Researcher: How does the starting design, an 88-residue minibinder, sit on its target, an Activator of Hsp90 ATPase 1 family protein from Bacteroidota?

Target: MEKKTGLTKNEGWQFGIRKTVPVKADIVWDFLFSEEGTALWLKDADREFSTFSTSSHIRTKWKLKKWTNEATLQMRIISNIGKSTIAFHIDQLLNEDQRAETQQYWSEILNEIIMNLNKI

Starting design: DPEEDEAGEISEPTFFALAAVNELALAARRNPALTEAQIRARYRGLERQFRAKFAGEEGTEDYRQGMRALRSSFRELLAMHRLRLAAQ

Structure prediction before any mutation:
Amino acid sequence: MEKKTGLTKNEGWQFGIRKTVPVKADIVWDFLFSEEGTALWLKDADREFSTFSTSSHIRTKWKLKKWTNEATLQMRIISNIGKSTIAFHIDQLLNEDQRAETQQYWSEILNEIIMNLNKI
Amino acid sequence: DPEEDEAGEISEPTFFALAAVNELALAARRNPALTEAQIRARYRGLERQFRAKFAGEEGTEDYRQGMRALRSSFRELLAMHRLRLAAQ
Repeated sequence: MEKKTGLTKNEGWQFGIRKTVPVKADIVWDFLFSEEGTALWLKDADREFSTFSTSSHIRTKWKLKKWTNEATLQMRIISNIGKSTIAFHIDQLLNEDQRAETQQYWSEILNEIIMNLNKI
Repeated sequence: DPEEDEAGEISEPTFFALAAVNELALAARRNPALTEAQIRARYRGLERQFRAKFAGEEGTEDYRQGMRALRSSFRELLAMHRLRLAAQ
């Protein structure tokens, strides 16, 4: 397997980001699927999920409006003692430029999610 | 734990590690008959899957970070499992 930063042999370019918060998985899920939450992170995603596991995991298609291709978005909530890790992973990106755009997009969204969770 | 408090980019091996151990944790919560020995056996299988999936990348920092994430996540899984047993 040959690999550059963000490139996989069979899945194209990819990007992942995560943050651990002192909030239980169910509470994170309730925010993410609230009206306010979905407006943040699902605004450019296909709401027809290929995987949907409450308080745990979703998989769907995602693209920026200017892109001609669709990427694959995963969101996972990983529960630990007294805390949760929110992870976003995007694959099937066409090139390094799409990866850079993805990094900027999801870094901003994760920061906004964290700010909202800090209010709880 | 500085690894868990740090916001930021994760590599594909780290994402795989977190997802794989989380699935094992869910399986252990759903099946109270799983013994610690069986959980450890399943974890050894996850290490094999990790090594197979990322073969050829063993010398990279991404690989090392992913393996650390796999091991640390499993330690947390065992701690949670033991706490659930102690609460009986």

Modeller: All structures and binding effects described here are computed, not measured. The binder's N-terminal loop runs along a target strand, with G8 and I10 pairing backbone to backbone with target R18 and G16. In helix 1, binder F15 rests on target Q74, A87 and H89, L18 and N22 lie against target I78, and E23 forms a salt bridge with target R76. Helix 3 brings M80 and L83 against target I81.

Researcher: With that as the working design, what do E57→N and E76→T do together?

Modeller: Binder E57, in a loop, only grazes target K3, and E76, in helix 3, grazes target N80. The pair is predicted to impair binding severely. No reliable pose emerges, which such faint contacts do not explain, and this mutant cannot separate the two replacements.

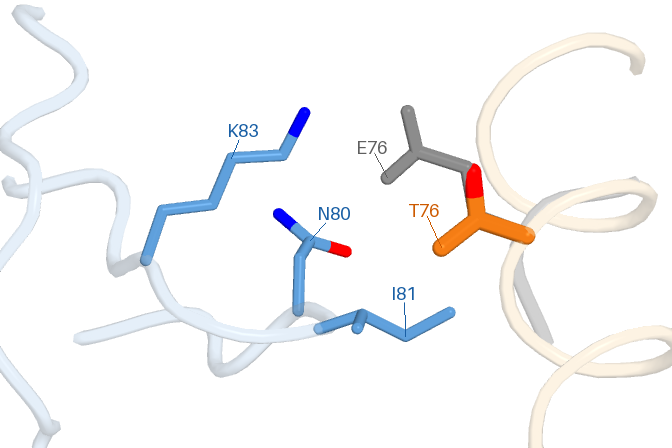
E76→T laid onto the earlier pose near target N80, I81 and K83, with the old side chain gray, the new one orange and target residues blue. Here and below, any dashes link polar atoms that lie close in one sampled model; a bond that most other predictions lack is treated as absent in the text.

Researcher: What about E23→Q, at the helix 1 glutamate that pairs with target R76?

Modeller: It underperforms in silico. Q23 hardly reaches the arginine, although binder A55 gains a backbone hydrogen bond to target K9. The likely cost is the salt bridge, which a neutral amide cannot form.

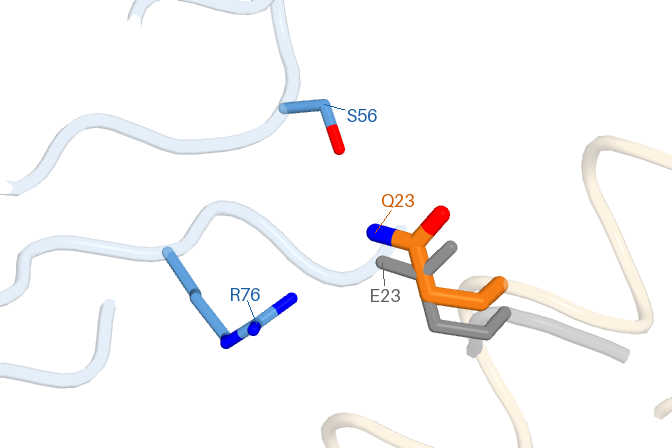
E23→Q with target S56 and R76.

Researcher: And E6→D, in the N-terminal loop?

Modeller: Binder E6 brushes target R18 and K19. Shortening it is predicted to be tolerated, without gain. D6 keeps the charge and the same light contacts, which may be why. Binder E4 loses its salt bridge to target K83 at no evident cost.

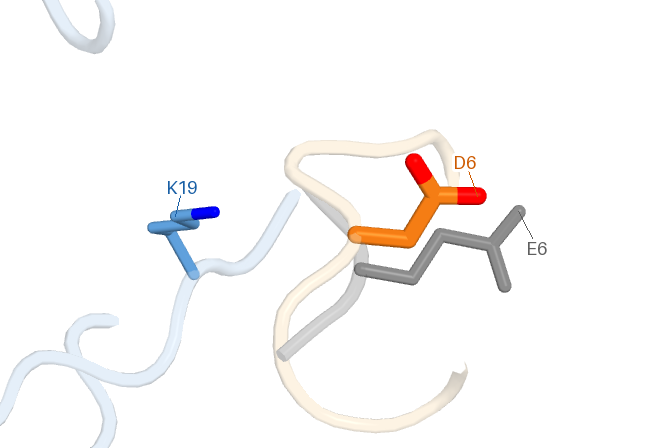
E6→D beside target K19.

Researcher: How does F54→I fare in helix 2?

Modeller: Binder F54 has no lasting contact with the target. The mutant is level with the working design by the score. I54 also stays off the interface, and losing the links from binder E4 to target K83 and binder D5 to target K19 seems to matter little.

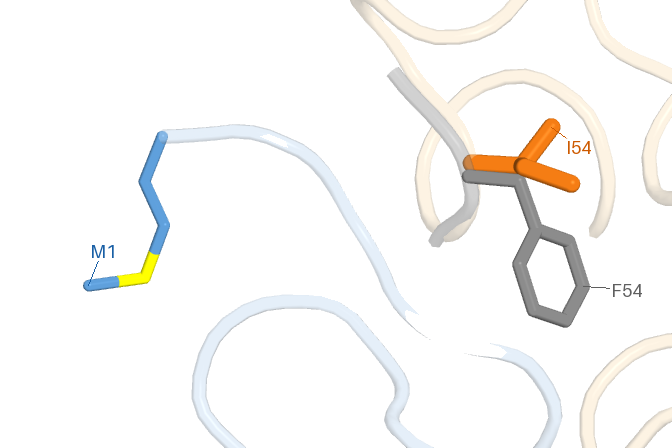
F54→I with target M1.

Researcher: Suppose I10→D is combined with E12→L.

Modeller: Binder I10 lies over target G16, I17 and R18, while E12, in helix 1, touches target T8 and sits near the like charge of target E11. This mutant is far inferior by the score. D10 keeps the backbone pairing and adds a salt bridge to target R18 but leaves I17, and L12 meets target E11 and H89. Putting a charge where a hydrophobic side chain covered the strand may be costly, though neither replacement is isolated.

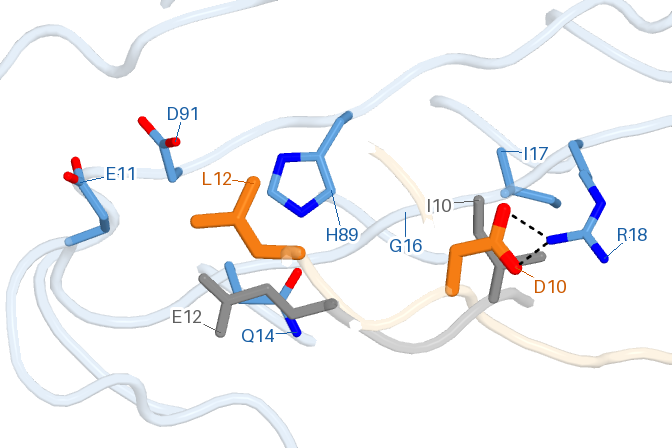
I10→D and E12→L among target E11, G16, I17, R18 and H89.

Researcher: What does E76→A do alone, given the glutamate's marginal contact with target N80?

Modeller: It is predicted to be highly damaging, and the binder can no longer be placed with confidence. So position 76 matters by itself, for a reason the contacts do not reveal.

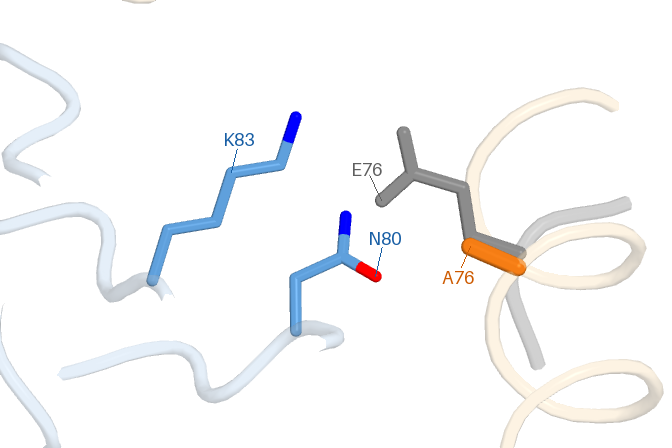
E76→A near target N80 and K83.

Researcher: And E76→V, putting a branched hydrophobic residue at that same spot?

Modeller: It underperforms badly in silico, again without a dependable pose. Alanine favors helices and fares poorly too, so valine's weak helix preference is unlikely to be the whole reason. The start remains the working design.

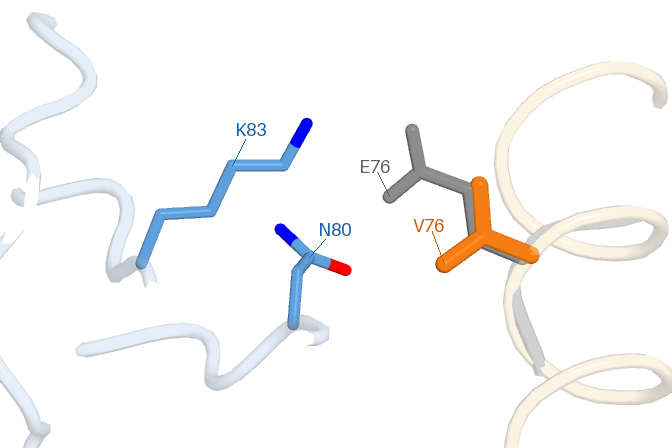
E76→V laid onto the earlier pose, with target N80 and K83.

Researcher: What happens with A7→D, where the loop alanine rests against target K19?

Modeller: It is predicted to improve binding greatly, and D7 enters the working design. The aspartate keeps the packing, forms a salt bridge with target K19 and hydrogen-bonds to the backbone of target T20. Binder E6 gains a backbone hydrogen bond to target R18 and binder N22 packs against target R76, while the links from E4 to target K83 and D5 to target K19 go. A short carboxylate probably anchors the loop by engaging both lysine and backbone.

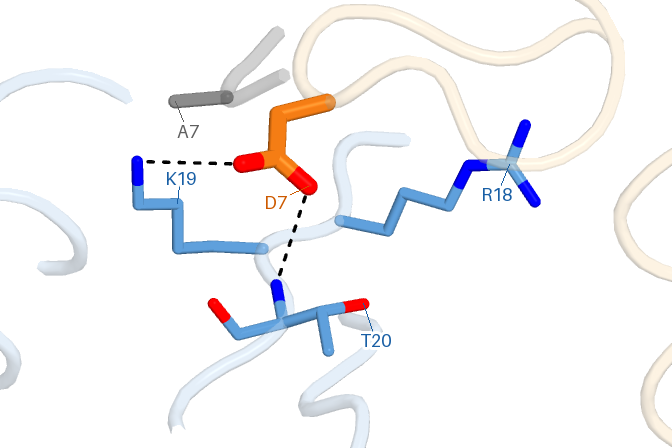
A7→D with target R18, K19 and T20.

Researcher: On that background, what about S11→G?

Modeller: This loop serine only skims target Q14. The replacement is predicted to be neutral and is not kept. G11 skims the same residue. Elsewhere gains may offset losses: binder F15 reaches target R76 and E76 pairs with target K83, while L18 leaves target I78 and N22 leaves target R76.

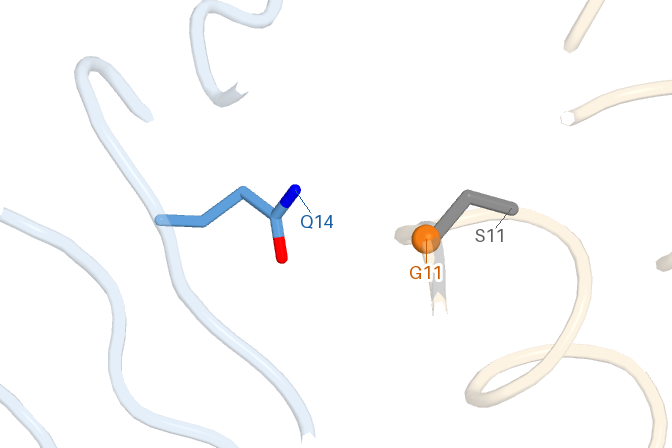
S11→G beside target Q14.

Researcher: And F15→T, at the binder's ring lying on target Q74, A87 and H89?

Modeller: That is predicted to impair binding sharply. Of those partners threonine retains only H89, and the binder adopts a different pose. The broad ring likely helps seat helix 1 on the sheet, spanning a surface that a small polar side chain cannot.

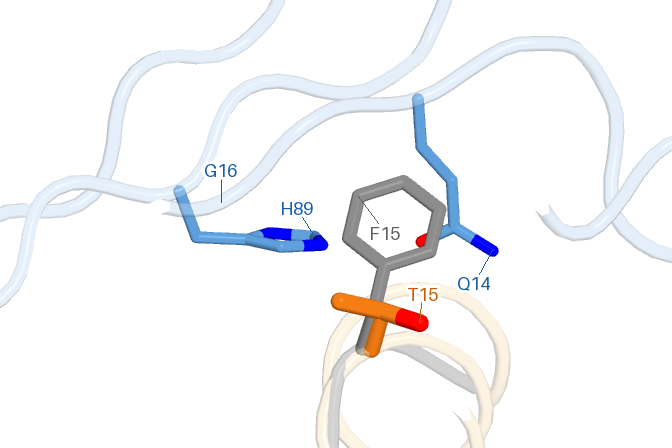
Binder F15→T, the old binder laid onto the new pose, with target Q14, G16 and H89.

Researcher: What does E23→D do to the acid that pairs with target R76?

Modeller: The mutant outperforms the working design in silico and replaces it. D23 keeps the salt bridge, binder R30 gains a hydrogen bond to target S53, and N22 stops packing against target R76. Taken with the glutamine result, this suggests that the charge matters and the shorter acid positions it better.

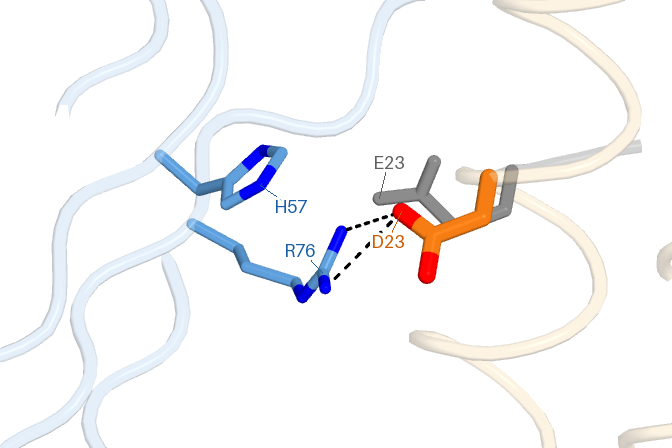
E23→D with target H57 and R76.

Researcher: How about N22→Q together with E76→N?

Modeller: In the working design, binder N22 hydrogen-bonds to target R76 and lies against I78, and binder E76 now packs against and hydrogen-bonds to target N80. The pair is predicted to be advantageous, and both are carried forward. Q22 keeps its contacts and adds hydrogen bonds to target S56 and the I77 backbone. N76 scarcely meets target N80, and binder R30 loses its bond to target S53. Glutamine's extra reach is a plausible reason, but the credit cannot be assigned to either replacement alone.

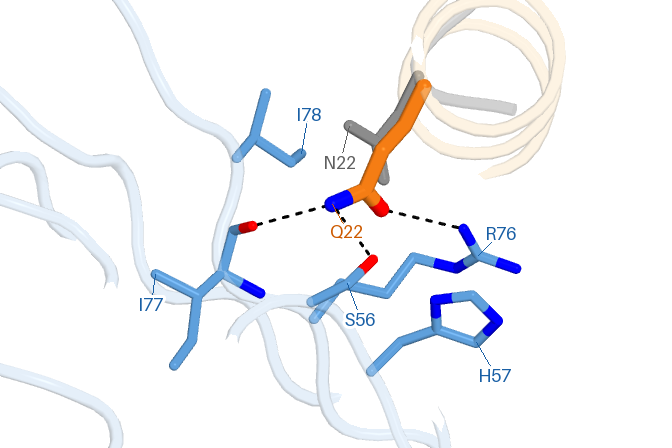
N22→Q among target S56, H57, R76, I77 and I78.

Researcher: What does binder F15→T do in this setting, where the ring touches target R76 as well as Q74, A87 and H89?

Modeller: It is inferior by the score. T15 again holds only target H89, and among other shifts binder K53 loses its salt bridge to target E11. The penalty is smaller than before, perhaps because the revised helix 1 has more support elsewhere.

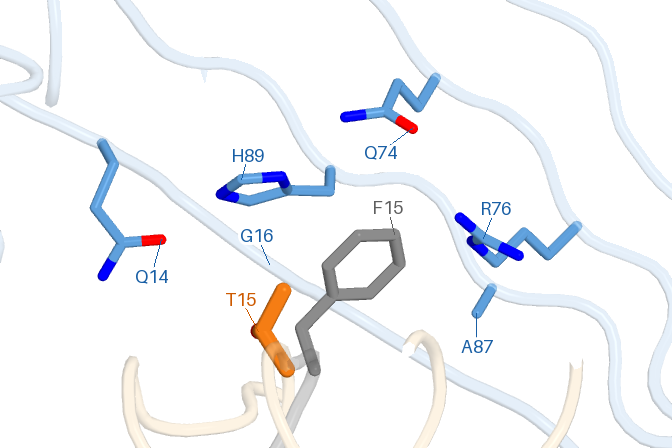
Binder F15→T with target Q74, R76, A87 and H89.

Researcher: And the loop replacements E6→N and E9→D together?

Modeller: Binder E6 now has a backbone hydrogen bond and a salt bridge to target R18, and E9 lies on target F15 and pairs with target R99. Predicted binding is about unchanged, so neither is kept. Both salt bridges go, but N6 retains the backbone bond, and D9 stays on target F15 and hydrogen-bonds to target Q103. Those bridges may contribute little, or the new bond may compensate.

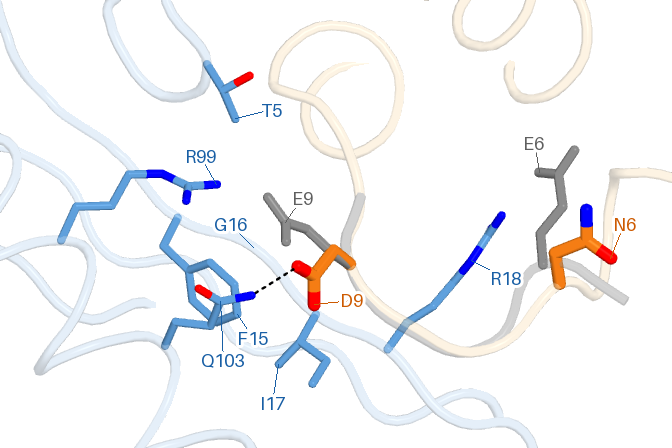
E6→N and E9→D with target F15, R18, R99 and Q103.

Researcher: What about reversing a charge with E57→K?

Modeller: In the working design this loop glutamate forms a salt bridge with target K3. The reversal is predicted to be tolerated, with no advantage. K57 just brushes target L7, while binder E12 leaves target T8 and K53 leaves target E11. These contacts appear dispensable, as is common where water competes for charged groups.

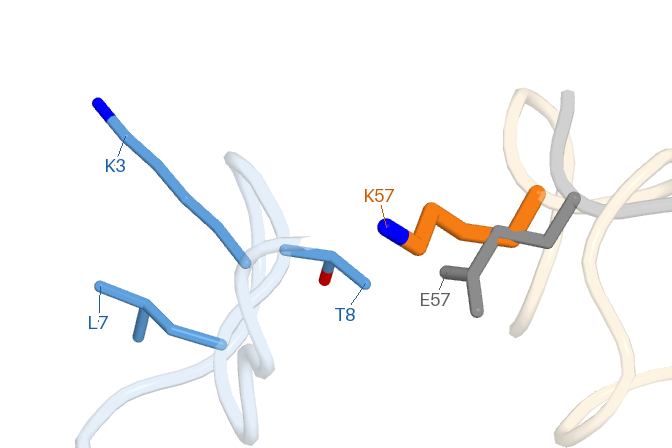
E57→K near target K3, L7 and T8.

Researcher: How does I10→M fare, at the loop residue covering target G16, I17 and R18?

Modeller: It ties with the working design in silico, so I10 stays. Methionine preserves the backbone pairing and packing and extends to target A87, which binder F15 then stops touching. A flexible hydrophobic chain seems to do the same job, taking over a contact from its neighbor.

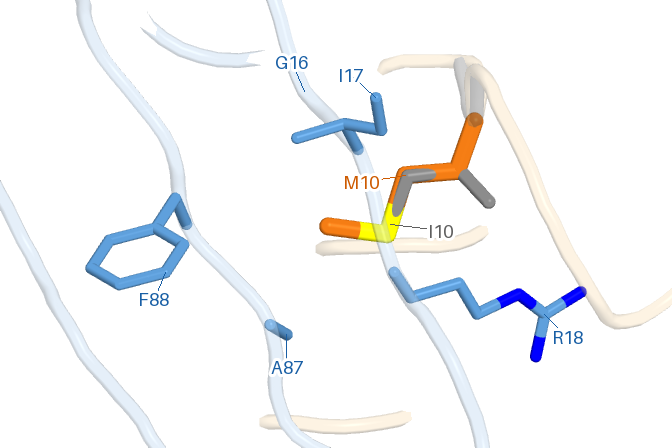
I10→M with target G16, I17, R18, A87 and F88.

Researcher: And E9→Y, where the glutamate meets target F15 and R99?

Modeller: It is equivalent by the score and is not adopted. Y9 lies against target F15, I17 and Q103 and hydrogen-bonds to Q103. The added packing probably balances the lost salt bridge to target R99.

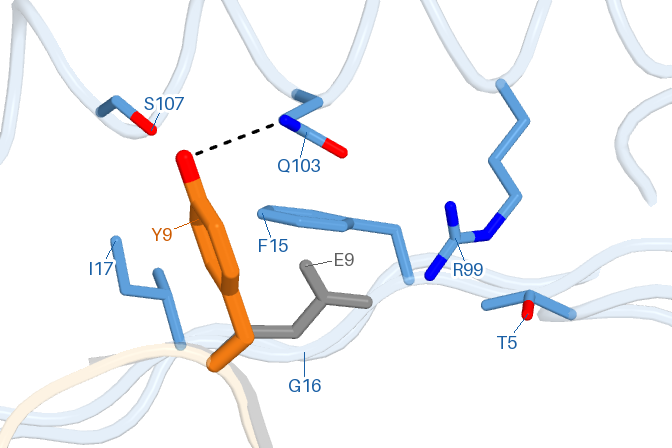
E9→Y among target F15, I17, R99 and Q103.

Researcher: What does L83→I do in helix 3, where the leucine rests on target I81?

Modeller: It is predicted to leave binding much the same, and L83 stays. Isoleucine covers the same target residue, suggesting that either hydrophobic shape fits. Binder E57 loses its salt bridge to target K3, again without apparent cost.

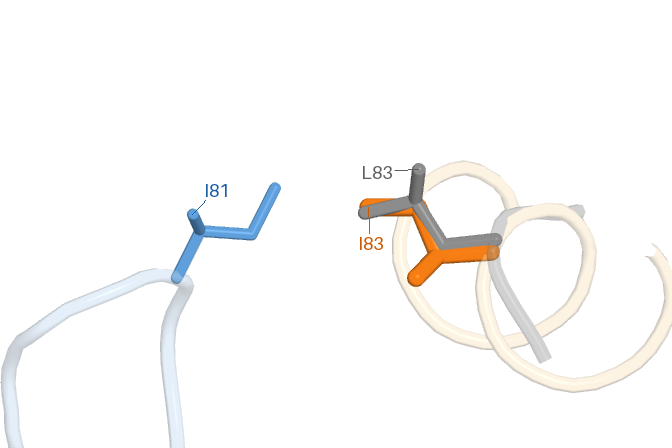
L83→I beside target I81.

Researcher: Suppose E9→Y is combined with binder F15→L.

Modeller: Binder E9 contacts target F15 and R99, and the binder's own F15 spans target Q74, R76, A87 and H89. The combination is predicted to be very damaging. Y9 makes the same contacts as it does alone, but L15 reaches only target G16 and H89. Binder A19 also leaves target R76, and L26 leaves target S56. Since E9→Y alone is neutral, leucine is the likely cause: hydrophobicity without the ring's breadth seems insufficient.

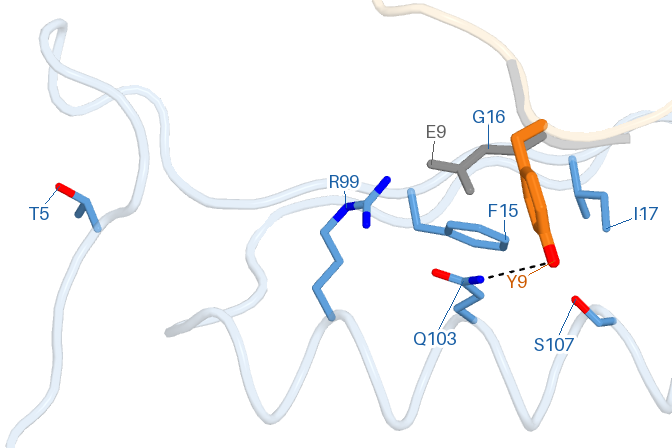
E9→Y in the double mutant, with target F15, I17, R99 and Q103.

Researcher: Which design ranks highest overall?

Modeller: The one carrying A7→D, N22→Q, E23→D and E76→N. It is far superior to the start by the score, and its interface is predicted with confidence.

Final design: DPEEDEDGEISEPTFFALAAVQDLALAARRNPALTEAQIRARYRGLERQFRAKFAGEEGTEDYRQGMRALRSSFRNLLAMHRLRLAAQ

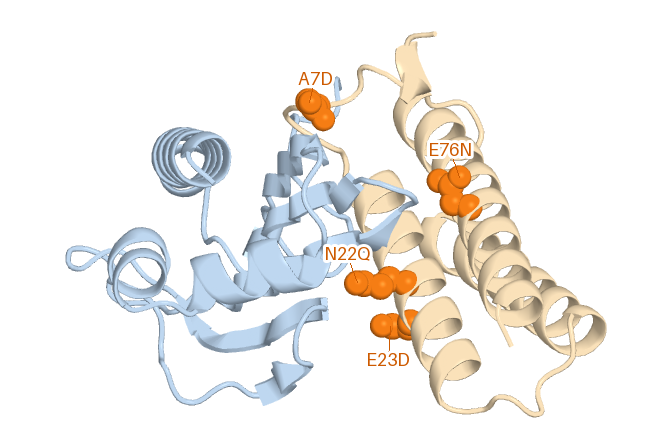
The whole final complex, with the target pale blue, the binder pale orange and side chains that differ from the start as orange spheres.

Researcher: What does this target want from a binder, then?

Modeller: The predictions favor a loop paired with the target strand at G16 and R18, with aspartate at binder position 7 for target K19 and T20, and isoleucine or methionine at 10. In helix 1 they favor phenylalanine at 15 across the sheet and an acid at 23, preferably aspartate, for target R76. Glutamine at 22, reaching target S56, R76 and I77, is favored in combination with asparagine at 76. Leucine or isoleucine at 83 covers target I81, while binder positions 6, 9, 11, 54 and 57 have some latitude.

The predictions argue against threonine or leucine at 15, neutralizing 23, combining aspartate at 10 with leucine at 12, and placing alanine or valine at 76. Threonine at 76 is also suspect, though it appears only alongside E57→N.